# Nanobody mutations against a MafI family immunity protein

The target is a MafI family immunity protein from Leeuwenhoekiella, possibly a single domain of it.

Target sequence: MFADSLKTKIKELTKEILTDDWKANYSNKNTKSLGIQDAELIISDFLEHREYTCAFEHLEYVISETETQLTGEQAQKMEKLGLSLKMK

Starting nanobody, numbered sequentially: QVQLQESGGGLVQAGGSLRLSCAASGSISSNNMMGWYRQAPGKEREFVAAIIGDDITRYADSVKGRFTISRDNAKNTVYLQMNSLKPEDTAVYYCAVVFFSEGNKRYWGQGTQVTVSS

Backbone model:
């Protein structure tokens, strides 16, 4: 269903952005936030409980706080997801 | 093992305010999320608000701007300040905690009734 598609898209985009390389580097950008250290687990918990907006907001937060550079394709996926969640 | 106890529920008129508290006892790891869910009769339990660590907050759209979640780590207590209450906020409010280091293990409180009269 639509909700299952949102879950899958957010989950896959999260894994695509929050890679092992990303995890190795995040301490050099911001080490004070527990929400960054456990970001994937937090996002996963929101997704498992159908809180897709909260999961997406957390992914946005993490990207912004760590100044993570997105590819053009990743940025487009983030924008499309944001629009889809607002139309809910 | 964690035990959660909610308090602060009650009857209030529309436009009023309530402050809920949830005290956690037992072994509490530092990497957790605490939050509030609610369930009205005949409806599914729904998310209200969560706090991750000390300062990251998330809210359901229906309560943004009216509810504020906060936490006192010294007391292992989370609070929900509910302002501008509406009859549709009537529900049993449940505290929850999630421990990420334990595979997102989730614990629930017993609930506290909030009734908002018009």
């Amino acid at each position: 269903m639509f909700a299952d598609s949102l879950k899958t898209k957010i989950k896959e985009l999260t894994k695509e952005i929050l890679t092992d390389d990303w995890k190795a580097n995040y301490s050099n950008k911001n080490t004070k936030s527990l929400g960054i250290q456990d970001a994937e687990l937090i996002i996963s918990d929101f997704l498992e409980h159908r809180e897709y907006t909260c999961a997406f907001e957390h992914l946005e937060y993490v990207i912004s706080e760590t100044e993570t550079q997105l590819t053009g394709e990743q940025a487009q996926k983030m924008e499309k997801l944001g629009l889809s969640l607002k139309m809910k | 093992q964690v035990q959660l106890q909610e308090s602060g529920g009650g009857l209030v008129q529309a436009g009023g305010s309530l402050r809920l508290s949830c005290a956690a006892s037992g072994s509490i790891s530092s990497n957790n999320m605490m939050g509030w869910y609610r369930q009205a009769p005949g409806k599914e339990r729904e998310f209200v608000a969560a706090i991750i660590g000390d300062d990251i907050t998330r809210y359901a759209d229906s309560v943004k701007g009216r509810f504020t979640i906060s936490r006192d780590n010294a007391k292992n207590t989370v609070y929900l300040q509910m302002n501008s209450l509406k009859p549709e906020d009537t529900a049993v409010y449940y505290c929850a905690v999630v421990f990420f280091s334990e595979g997102n293990k989730r614990y629930w409180g017993q609930g506290t009734q909030v009734t908002v009269s018009s």

All structures and binding outcomes here are computed predictions, not measurements.

## Trial 1: arginine 58 to asparagine

Should the binder carry arginine 58 to asparagine, its predicted affinity falls sharply. In CDR2, Arg58 lies against the target's Phe46, Glu57 and His58 and hydrogen-bonds to that histidine. The variant cannot be placed reliably, perhaps because asparagine is too short to span this helical surface. The starting design remains the running best.

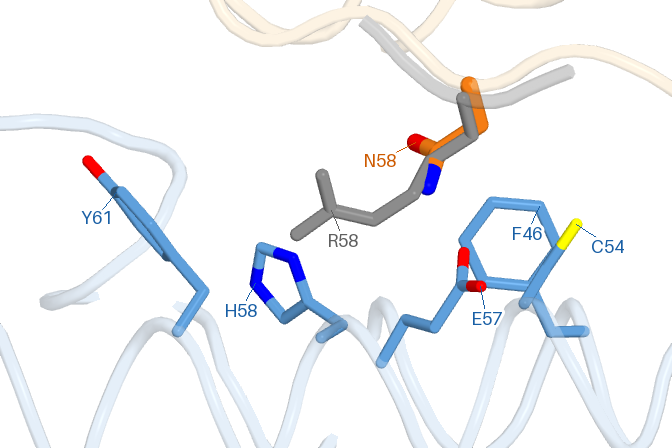
Arginine 58 to asparagine near target Phe46, Glu57 and His58, with the old side chain gray, the new one orange and target residues blue. The close-ups each come from a single predicted structure, whose polar contacts are dashed; a bond that most other predictions lack is treated as absent in the text.

## Trial 2: arginine 58 to tyrosine, tyrosine 59 to methionine

Changing arginine 58 to tyrosine and tyrosine 59 to methionine seems to enhance predicted affinity. Tyr58 keeps the arginine's contacts, including the hydrogen bond, and also presses on target Cys54, which position 59 only grazes before and after. A broad ring with a polar tip plausibly suits this partly aromatic patch, although neither mutation is tested alone.

Elsewhere, binder Ile56 gains target Leu34, binder Phe100 gains target Asp45, and binder Asp61 forms a salt bridge with target Lys88. Binder Ile52 loses target Phe46. Both mutations enter the running best.

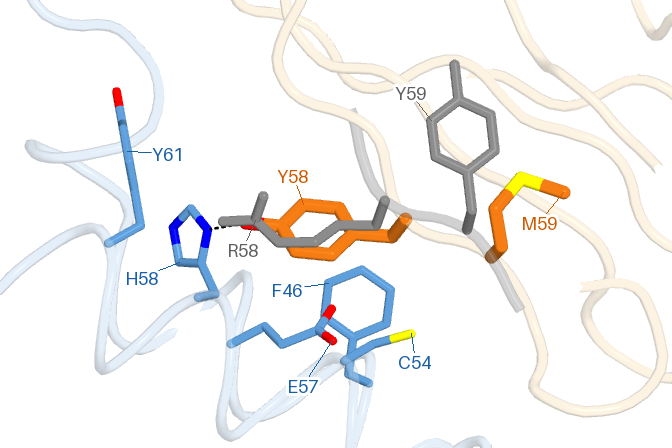
Arginine 58 to tyrosine and tyrosine 59 to methionine, with target Phe46, Cys54, Glu57 and His58.

## Trial 3: phenylalanine 100 to isoleucine, arginine 106 to tryptophan

In CDR3, pairing phenylalanine 100 to isoleucine with arginine 106 to tryptophan is predicted to be highly detrimental to binding. Phe100 covers target Asp38, Leu41, Ile42 and Asp45, whereas Ile100 meets only Gln37 and Asp38. Trp106 rests on target Asp45 but cannot replace the arginine's salt bridge. Either loss may contribute, and the pair is dropped.

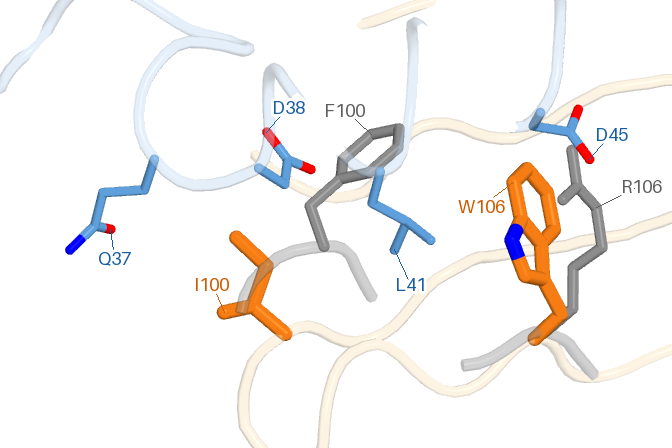
Phenylalanine 100 to isoleucine and arginine 106 to tryptophan near target Gln37, Asp38, Leu41 and Asp45, with the old binder overlaid on the new pose.

## Trial 4: isoleucine 56 to methionine, phenylalanine 100 to isoleucine

With isoleucine 56 to methionine and phenylalanine 100 to isoleucine, modelled binding is worse. Met56 in CDR2 retains target Leu34 and Tyr61, but Ile100 no longer reaches target Asp45. Binder Asn104 gains a hydrogen bond to the backbone of target Leu41, while the salt bridge to target Lys88 disappears. Reduced coverage at position 100 is one possible cause. Neither mutation is kept.

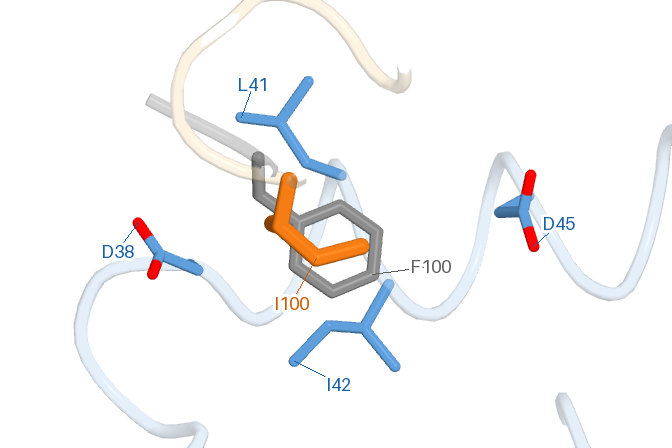
Phenylalanine 100 to isoleucine, with target Asp38, Leu41, Ile42 and Asp45.

## Trial 5: isoleucine 52 to alanine

The isoleucine 52 to alanine mutant shows greatly diminished binding in the prediction. Ile52 in CDR2 sits against target Ile42, while alanine only brushes Ile42 and Leu34. Binder Ile56 loses target Leu34, binder Tyr58 loses target Glu57, and the Lys88 salt bridge breaks, although binder Asn104 again bonds to the target backbone. Nonpolar bulk here appears to support the surrounding interface, and Ile52 stays.

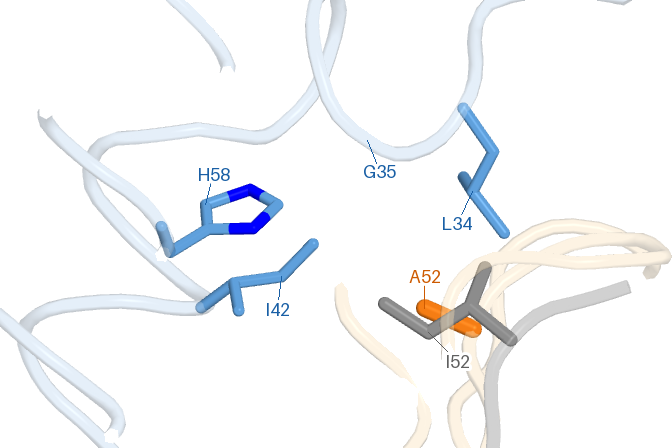
Isoleucine 52 to alanine, with target Leu34, Gly35, Ile42 and His58.

## Trial 6: serine 30 to tryptophan, tyrosine 58 to isoleucine

For the variant with serine 30 to tryptophan and tyrosine 58 to isoleucine, the interface is predicted to bind far worse. Ser30 in CDR1 only skims target Leu34, whereas Tyr58 is extensively engaged. No dependable pose emerges, so crowding by tryptophan cannot be distinguished from loss of the tyrosine ring and hydrogen bond. Both mutations are discarded.

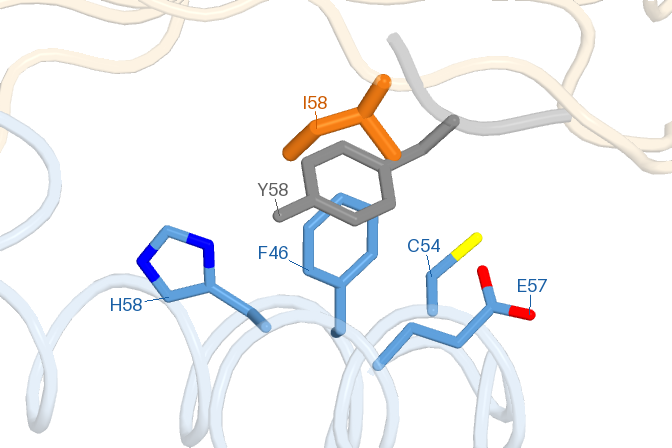
Tyrosine 58 to isoleucine, with target Phe46, Cys54, Glu57 and His58.

## Trial 7: tyrosine 58 to leucine, phenylalanine 100 to tyrosine

Should the binder carry tyrosine 58 to leucine and phenylalanine 100 to tyrosine, its expected affinity drops steeply. Leucine cannot hydrogen-bond to target His58, and Tyr100 adds a hydroxyl to the ring that lies over target Leu41 and Ile42. Either could disturb the fit, but the pose is too uncertain to say. The running best is unchanged.

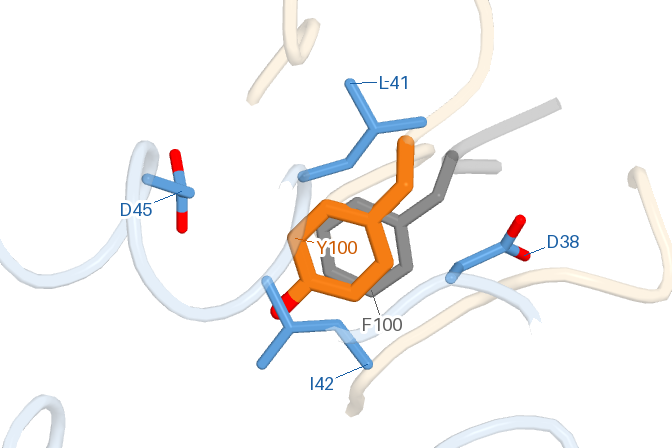
Phenylalanine 100 to tyrosine, with target Asp38, Leu41, Ile42 and Asp45.

## Trial 8: methionine 59 to isoleucine

Methionine 59 to isoleucine seems to leave predicted affinity essentially intact. Both side chains make only glancing contact with target Cys54, so this CDR2 position probably contributes little directly. The running best keeps Met59.

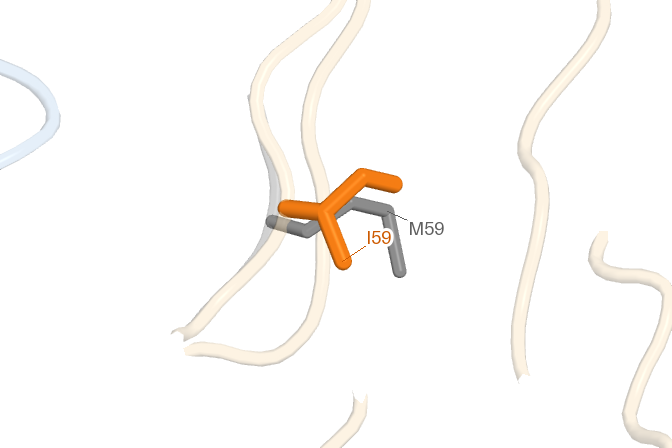
Methionine 59 to isoleucine, with no target residue close enough to be drawn.

## Trial 9: methionine 33 to asparagine, tyrosine 58 to proline

As far as predicted binding goes, methionine 33 to asparagine with tyrosine 58 to proline is severely detrimental. Met33 in CDR1 lightly touches target Asp45 and Phe46. Proline removes the Tyr58 ring and hydroxyl and may also distort the binder's backbone. The model finds no convincing placement, leaving the individual effects unresolved, and neither mutation is retained.

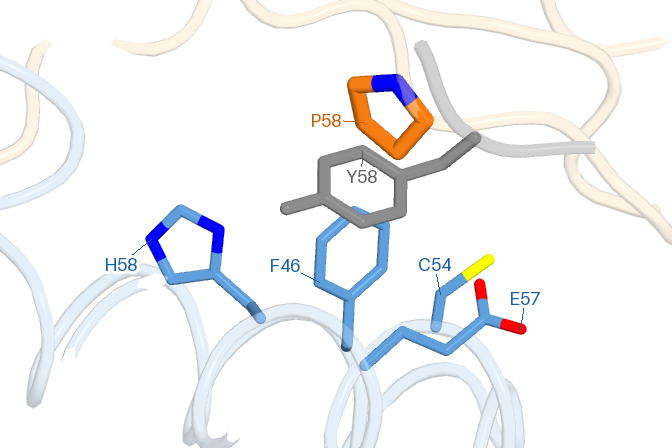
Tyrosine 58 to proline, with target Phe46, Cys54, Glu57 and His58.

## Trial 10: tyrosine 58 to phenylalanine, phenylalanine 100 to valine

With tyrosine 58 to phenylalanine and phenylalanine 100 to valine, computed binding is worse. Phe58 still lies on target Phe46, Cys54 and His58 but loses Glu57 and the hydrogen bond. Val100 holds only target Leu41 and Ile42. Binder Asn31 takes over target Leu34 from Ile56, and binder Asn104 meets target Asp45. A ring at position 58 appears sufficient to preserve a pose, while the missing hydroxyl, the smaller valine or both may explain the decline. The pair is set aside.

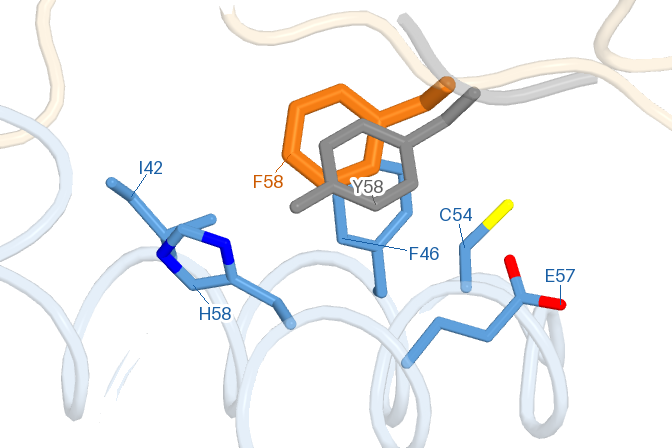
Tyrosine 58 to phenylalanine, with target Ile42, Phe46, Cys54, Glu57 and His58.

## Trial 11: phenylalanine 100 to proline, asparagine 104 to aspartate

The mutant combining phenylalanine 100 to proline and asparagine 104 to aspartate has diminished predicted binding. Pro100 retains only target Leu41. Asn104, also in CDR3, grazes target Leu41 and Asp45, whereas Asp104 makes no lasting contact. Lost packing and a negative charge introduced near an acidic surface are both plausible causes. Neither mutation is carried forward.

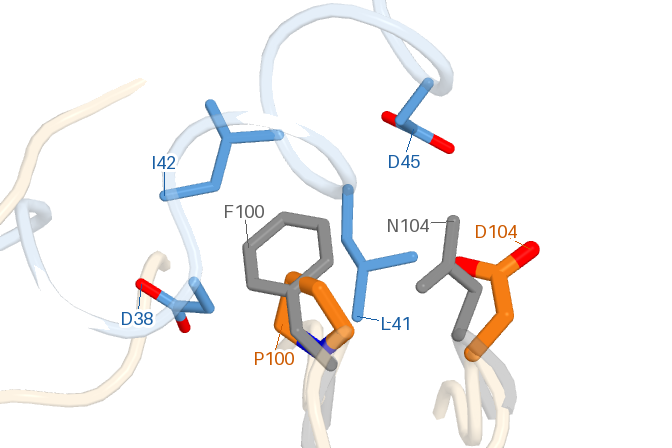
Phenylalanine 100 to proline and asparagine 104 to aspartate, with target Asp38, Leu41, Ile42 and Asp45.

## Trial 12: tyrosine 58 to histidine, asparagine 104 to glutamine

For the variant with tyrosine 58 to histidine and asparagine 104 to glutamine, the modelled interface binds worse. The new histidine reproduces the tyrosine's contacts, including the hydrogen bond to the target's own His58, and Gln104 is as peripheral as Asn104. The contacts do not explain the decline. The running best keeps Tyr58 and Asn104.

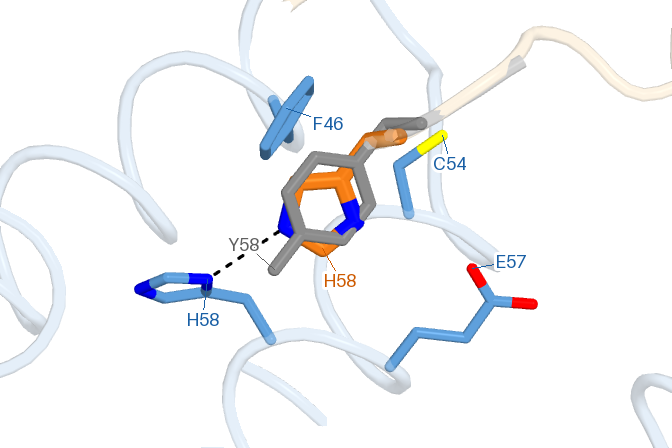
Tyrosine 58 to histidine, with target Phe46, Cys54, Glu57 and His58.

## Trial 13: valine 98 to threonine

Should the binder carry valine 98 to threonine, its predicted affinity rises. In the running best, this CDR3 valine has no persistent target contact, and neither does the similarly shaped but more polar threonine. Binder Asn31 newly settles against target Leu34. The benefit may be indirect, through loop positioning, but the contacts do not establish this. Thr98 joins the running best.

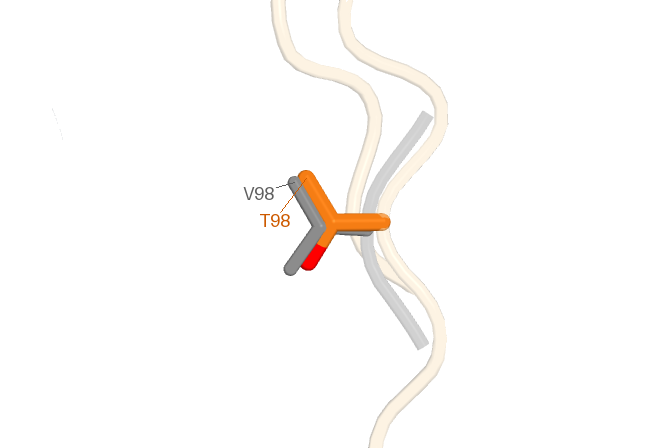
Valine 98 to threonine, with no target residue close enough to be drawn.

## Trial 14: arginine 106 to methionine

Arginine 106 to methionine seems to diminish predicted affinity. The salt bridge with target Asp45 gives way to a faint touch on target His49. Binder Phe47 and Ile52 gain target Cys54 and Ile42, respectively, while binder Asn31 loses target Leu34. Methionine is long and flexible like arginine, which suggests that the missing charge matters. Arg106 stays.

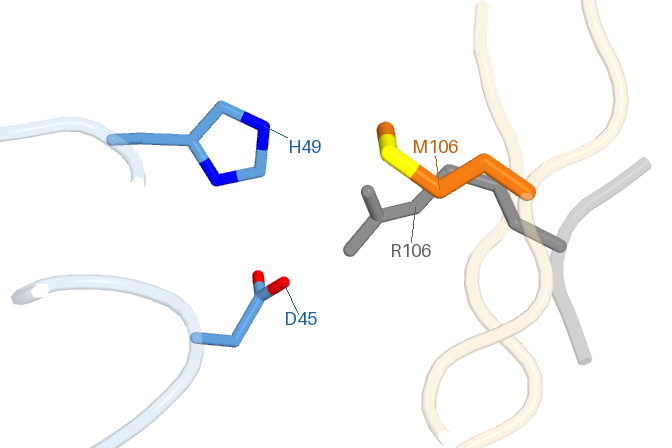
Arginine 106 to methionine, with target Asp45 and His49.

## Trial 15: methionine 59 to isoleucine, lysine 105 to isoleucine

As far as predicted binding goes, methionine 59 to isoleucine with lysine 105 to isoleucine is beneficial. Position 59 still just skims target Cys54, and position 105 in CDR3 has no regular target contact in either form, so the contacts offer no explanation. The neutral result for Ile59 in trial 8 points toward Ile105, although that comparison predates Thr98. Both mutations enter the running best.

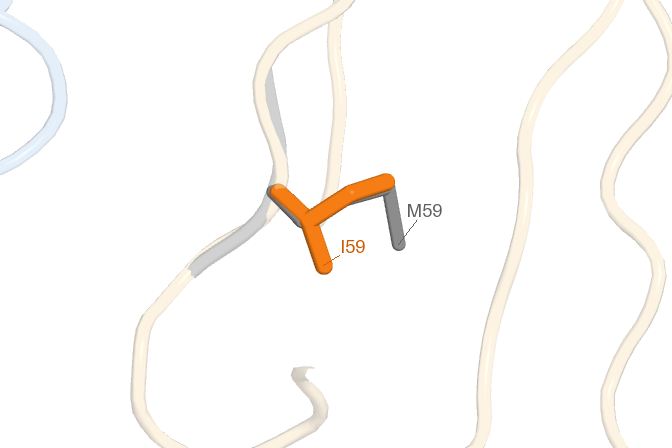
Methionine 59 to isoleucine, with no target residue close enough to be drawn.

## Trial 16: arginine 106 to phenylalanine

With arginine 106 to phenylalanine, binding is expected to be worse. The ring only brushes target Asp45, and binder Asn31 loses a hydrogen bond to the backbone of target Gly35. Together with the methionine and tryptophan variants, this suggests that nonpolar bulk cannot substitute for the salt bridge. Arg106 is retained.

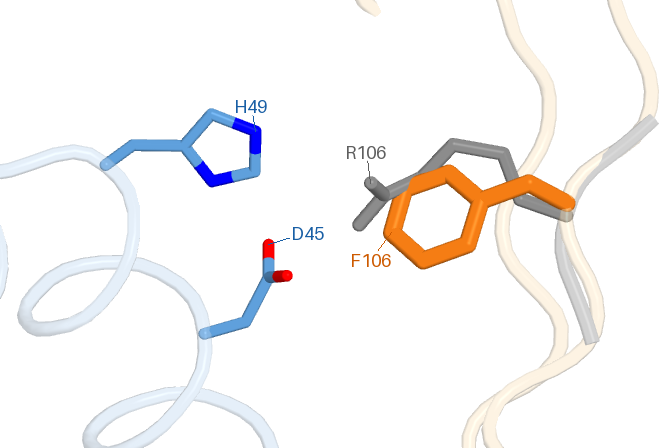
Arginine 106 to phenylalanine, with target Asp45 and His49.

## Trial 17: phenylalanine 100 to isoleucine

The phenylalanine 100 to isoleucine mutant has diminished binding in the model. Ile100 keeps target Asp38 and Ile42 but loses Leu41 and Asp45. Binder Asn104 picks up both, bonding to the Leu41 backbone, while binder Asn31 loses its bond to target Gly35. Tested alone here, isoleucine appears unable to match the flat ring's coverage of the helix. Phe100 stays.

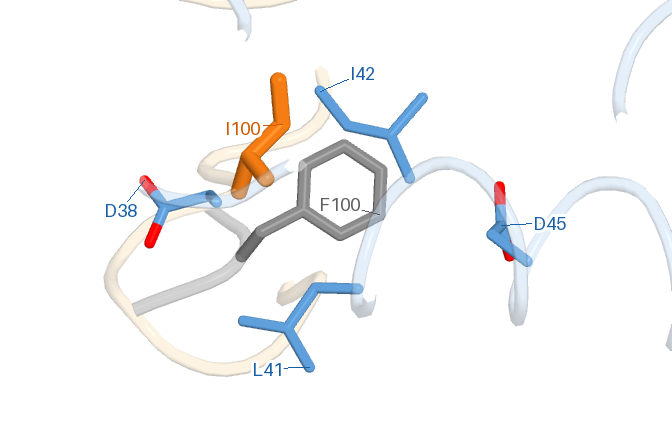
Phenylalanine 100 to isoleucine, with target Asp38, Leu41, Ile42 and Asp45.

## Trial 18: tyrosine 58 to isoleucine, phenylalanine 99 to tyrosine

For the variant with tyrosine 58 to isoleucine and phenylalanine 99 to tyrosine, predicted binding is much worse, and no trustworthy pose forms. Phe99 in CDR3 has no stable target contact to lose. Ile58 is the likelier cause, since the complex is also unresolved in trial 6, but it is never tested alone. Both mutations are dropped.

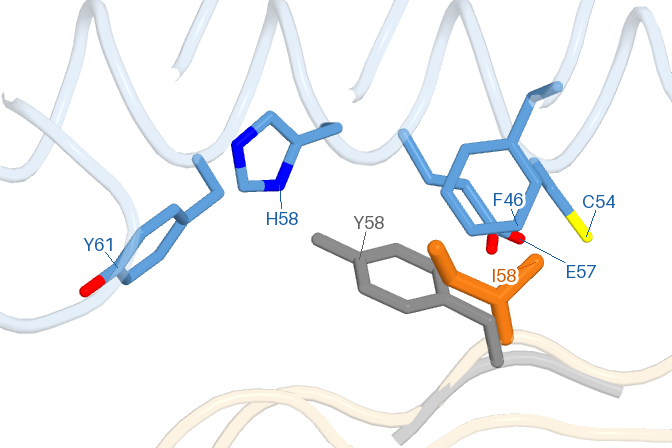
Tyrosine 58 to isoleucine near target Phe46, Cys54, Glu57 and His58, with the variant overlaid on the earlier design's pose.

## Trial 19: serine 30 to threonine, serine 101 to alanine

Should the binder carry serine 30 to threonine and serine 101 to alanine, its predicted affinity holds roughly steady. Before and after, position 30 in CDR1 grazes target Leu34 and position 101 in CDR3 grazes target Asp38. These edge positions appear to tolerate modest substitutions. The running best keeps both serines.

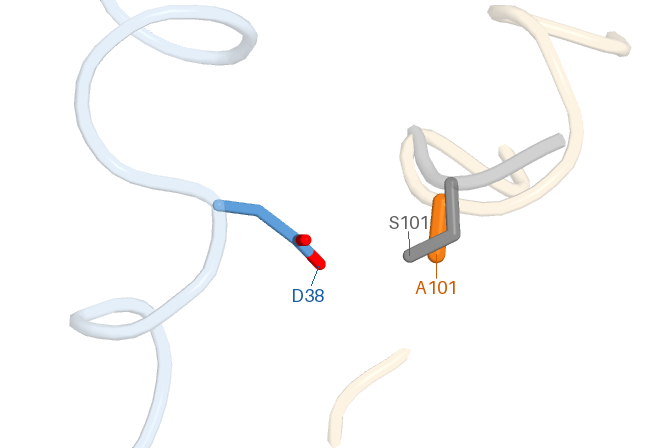
Serine 101 to alanine, with target Asp38.

## Final design

The overall best is the trial 15 design, which is predicted to bind far better than the start and has a confidently modelled interface. Relative to the start, it carries arginine 58 to tyrosine, tyrosine 59 to isoleucine, valine 98 to threonine and lysine 105 to isoleucine.

Final sequence: QVQLQESGGGLVQAGGSLRLSCAASGSISSNNMMGWYRQAPGKEREFVAAIIGDDITYIADSVKGRFTISRDNAKNTVYLQMNSLKPEDTAVYYCAVTFFSEGNIRYWGQGTQVTVSS

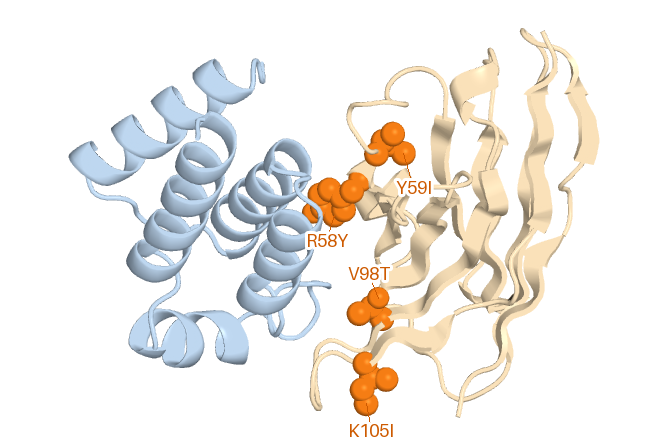
The whole final complex, with the target pale blue, the binder pale orange and side chains that differ from the start as orange spheres.

## What the predictions favor

At binder position 58, the predictions favor a large side chain that both packs and hydrogen-bonds, with tyrosine covering target Phe46, Cys54, Glu57 and His58. They favor phenylalanine at position 100, over target Asp38, Leu41, Ile42 and Asp45, and a positive charge at position 106 to pair with Asp45. Position 52 appears to need nonpolar bulk. In the final model, Ile52 meets target Leu34, as do binder Ile56 and Asn31, which also reach target Tyr61 and the Gly35 backbone, respectively.

The framework completes the modelled interface. Binder Phe47 lies on target Phe46, His49 and Glu51, binder Tyr37 on His49, and binder Lys64 pairs with target Glu57. Binder Asp61 hydrogen-bonds to target Thr53 but sits near the like-charged Glu51. None of these framework positions is varied. Thr98 and the Ile59 and Ile105 pair are also favored, for reasons the contacts leave open.

The predictions argue against smaller aliphatic residues at position 100, uncharged residues at 106 and alanine at 52. Above all, they argue against asparagine, isoleucine, leucine or proline at position 58: every variant carrying one lacks a reliable pose, although only asparagine is tested alone.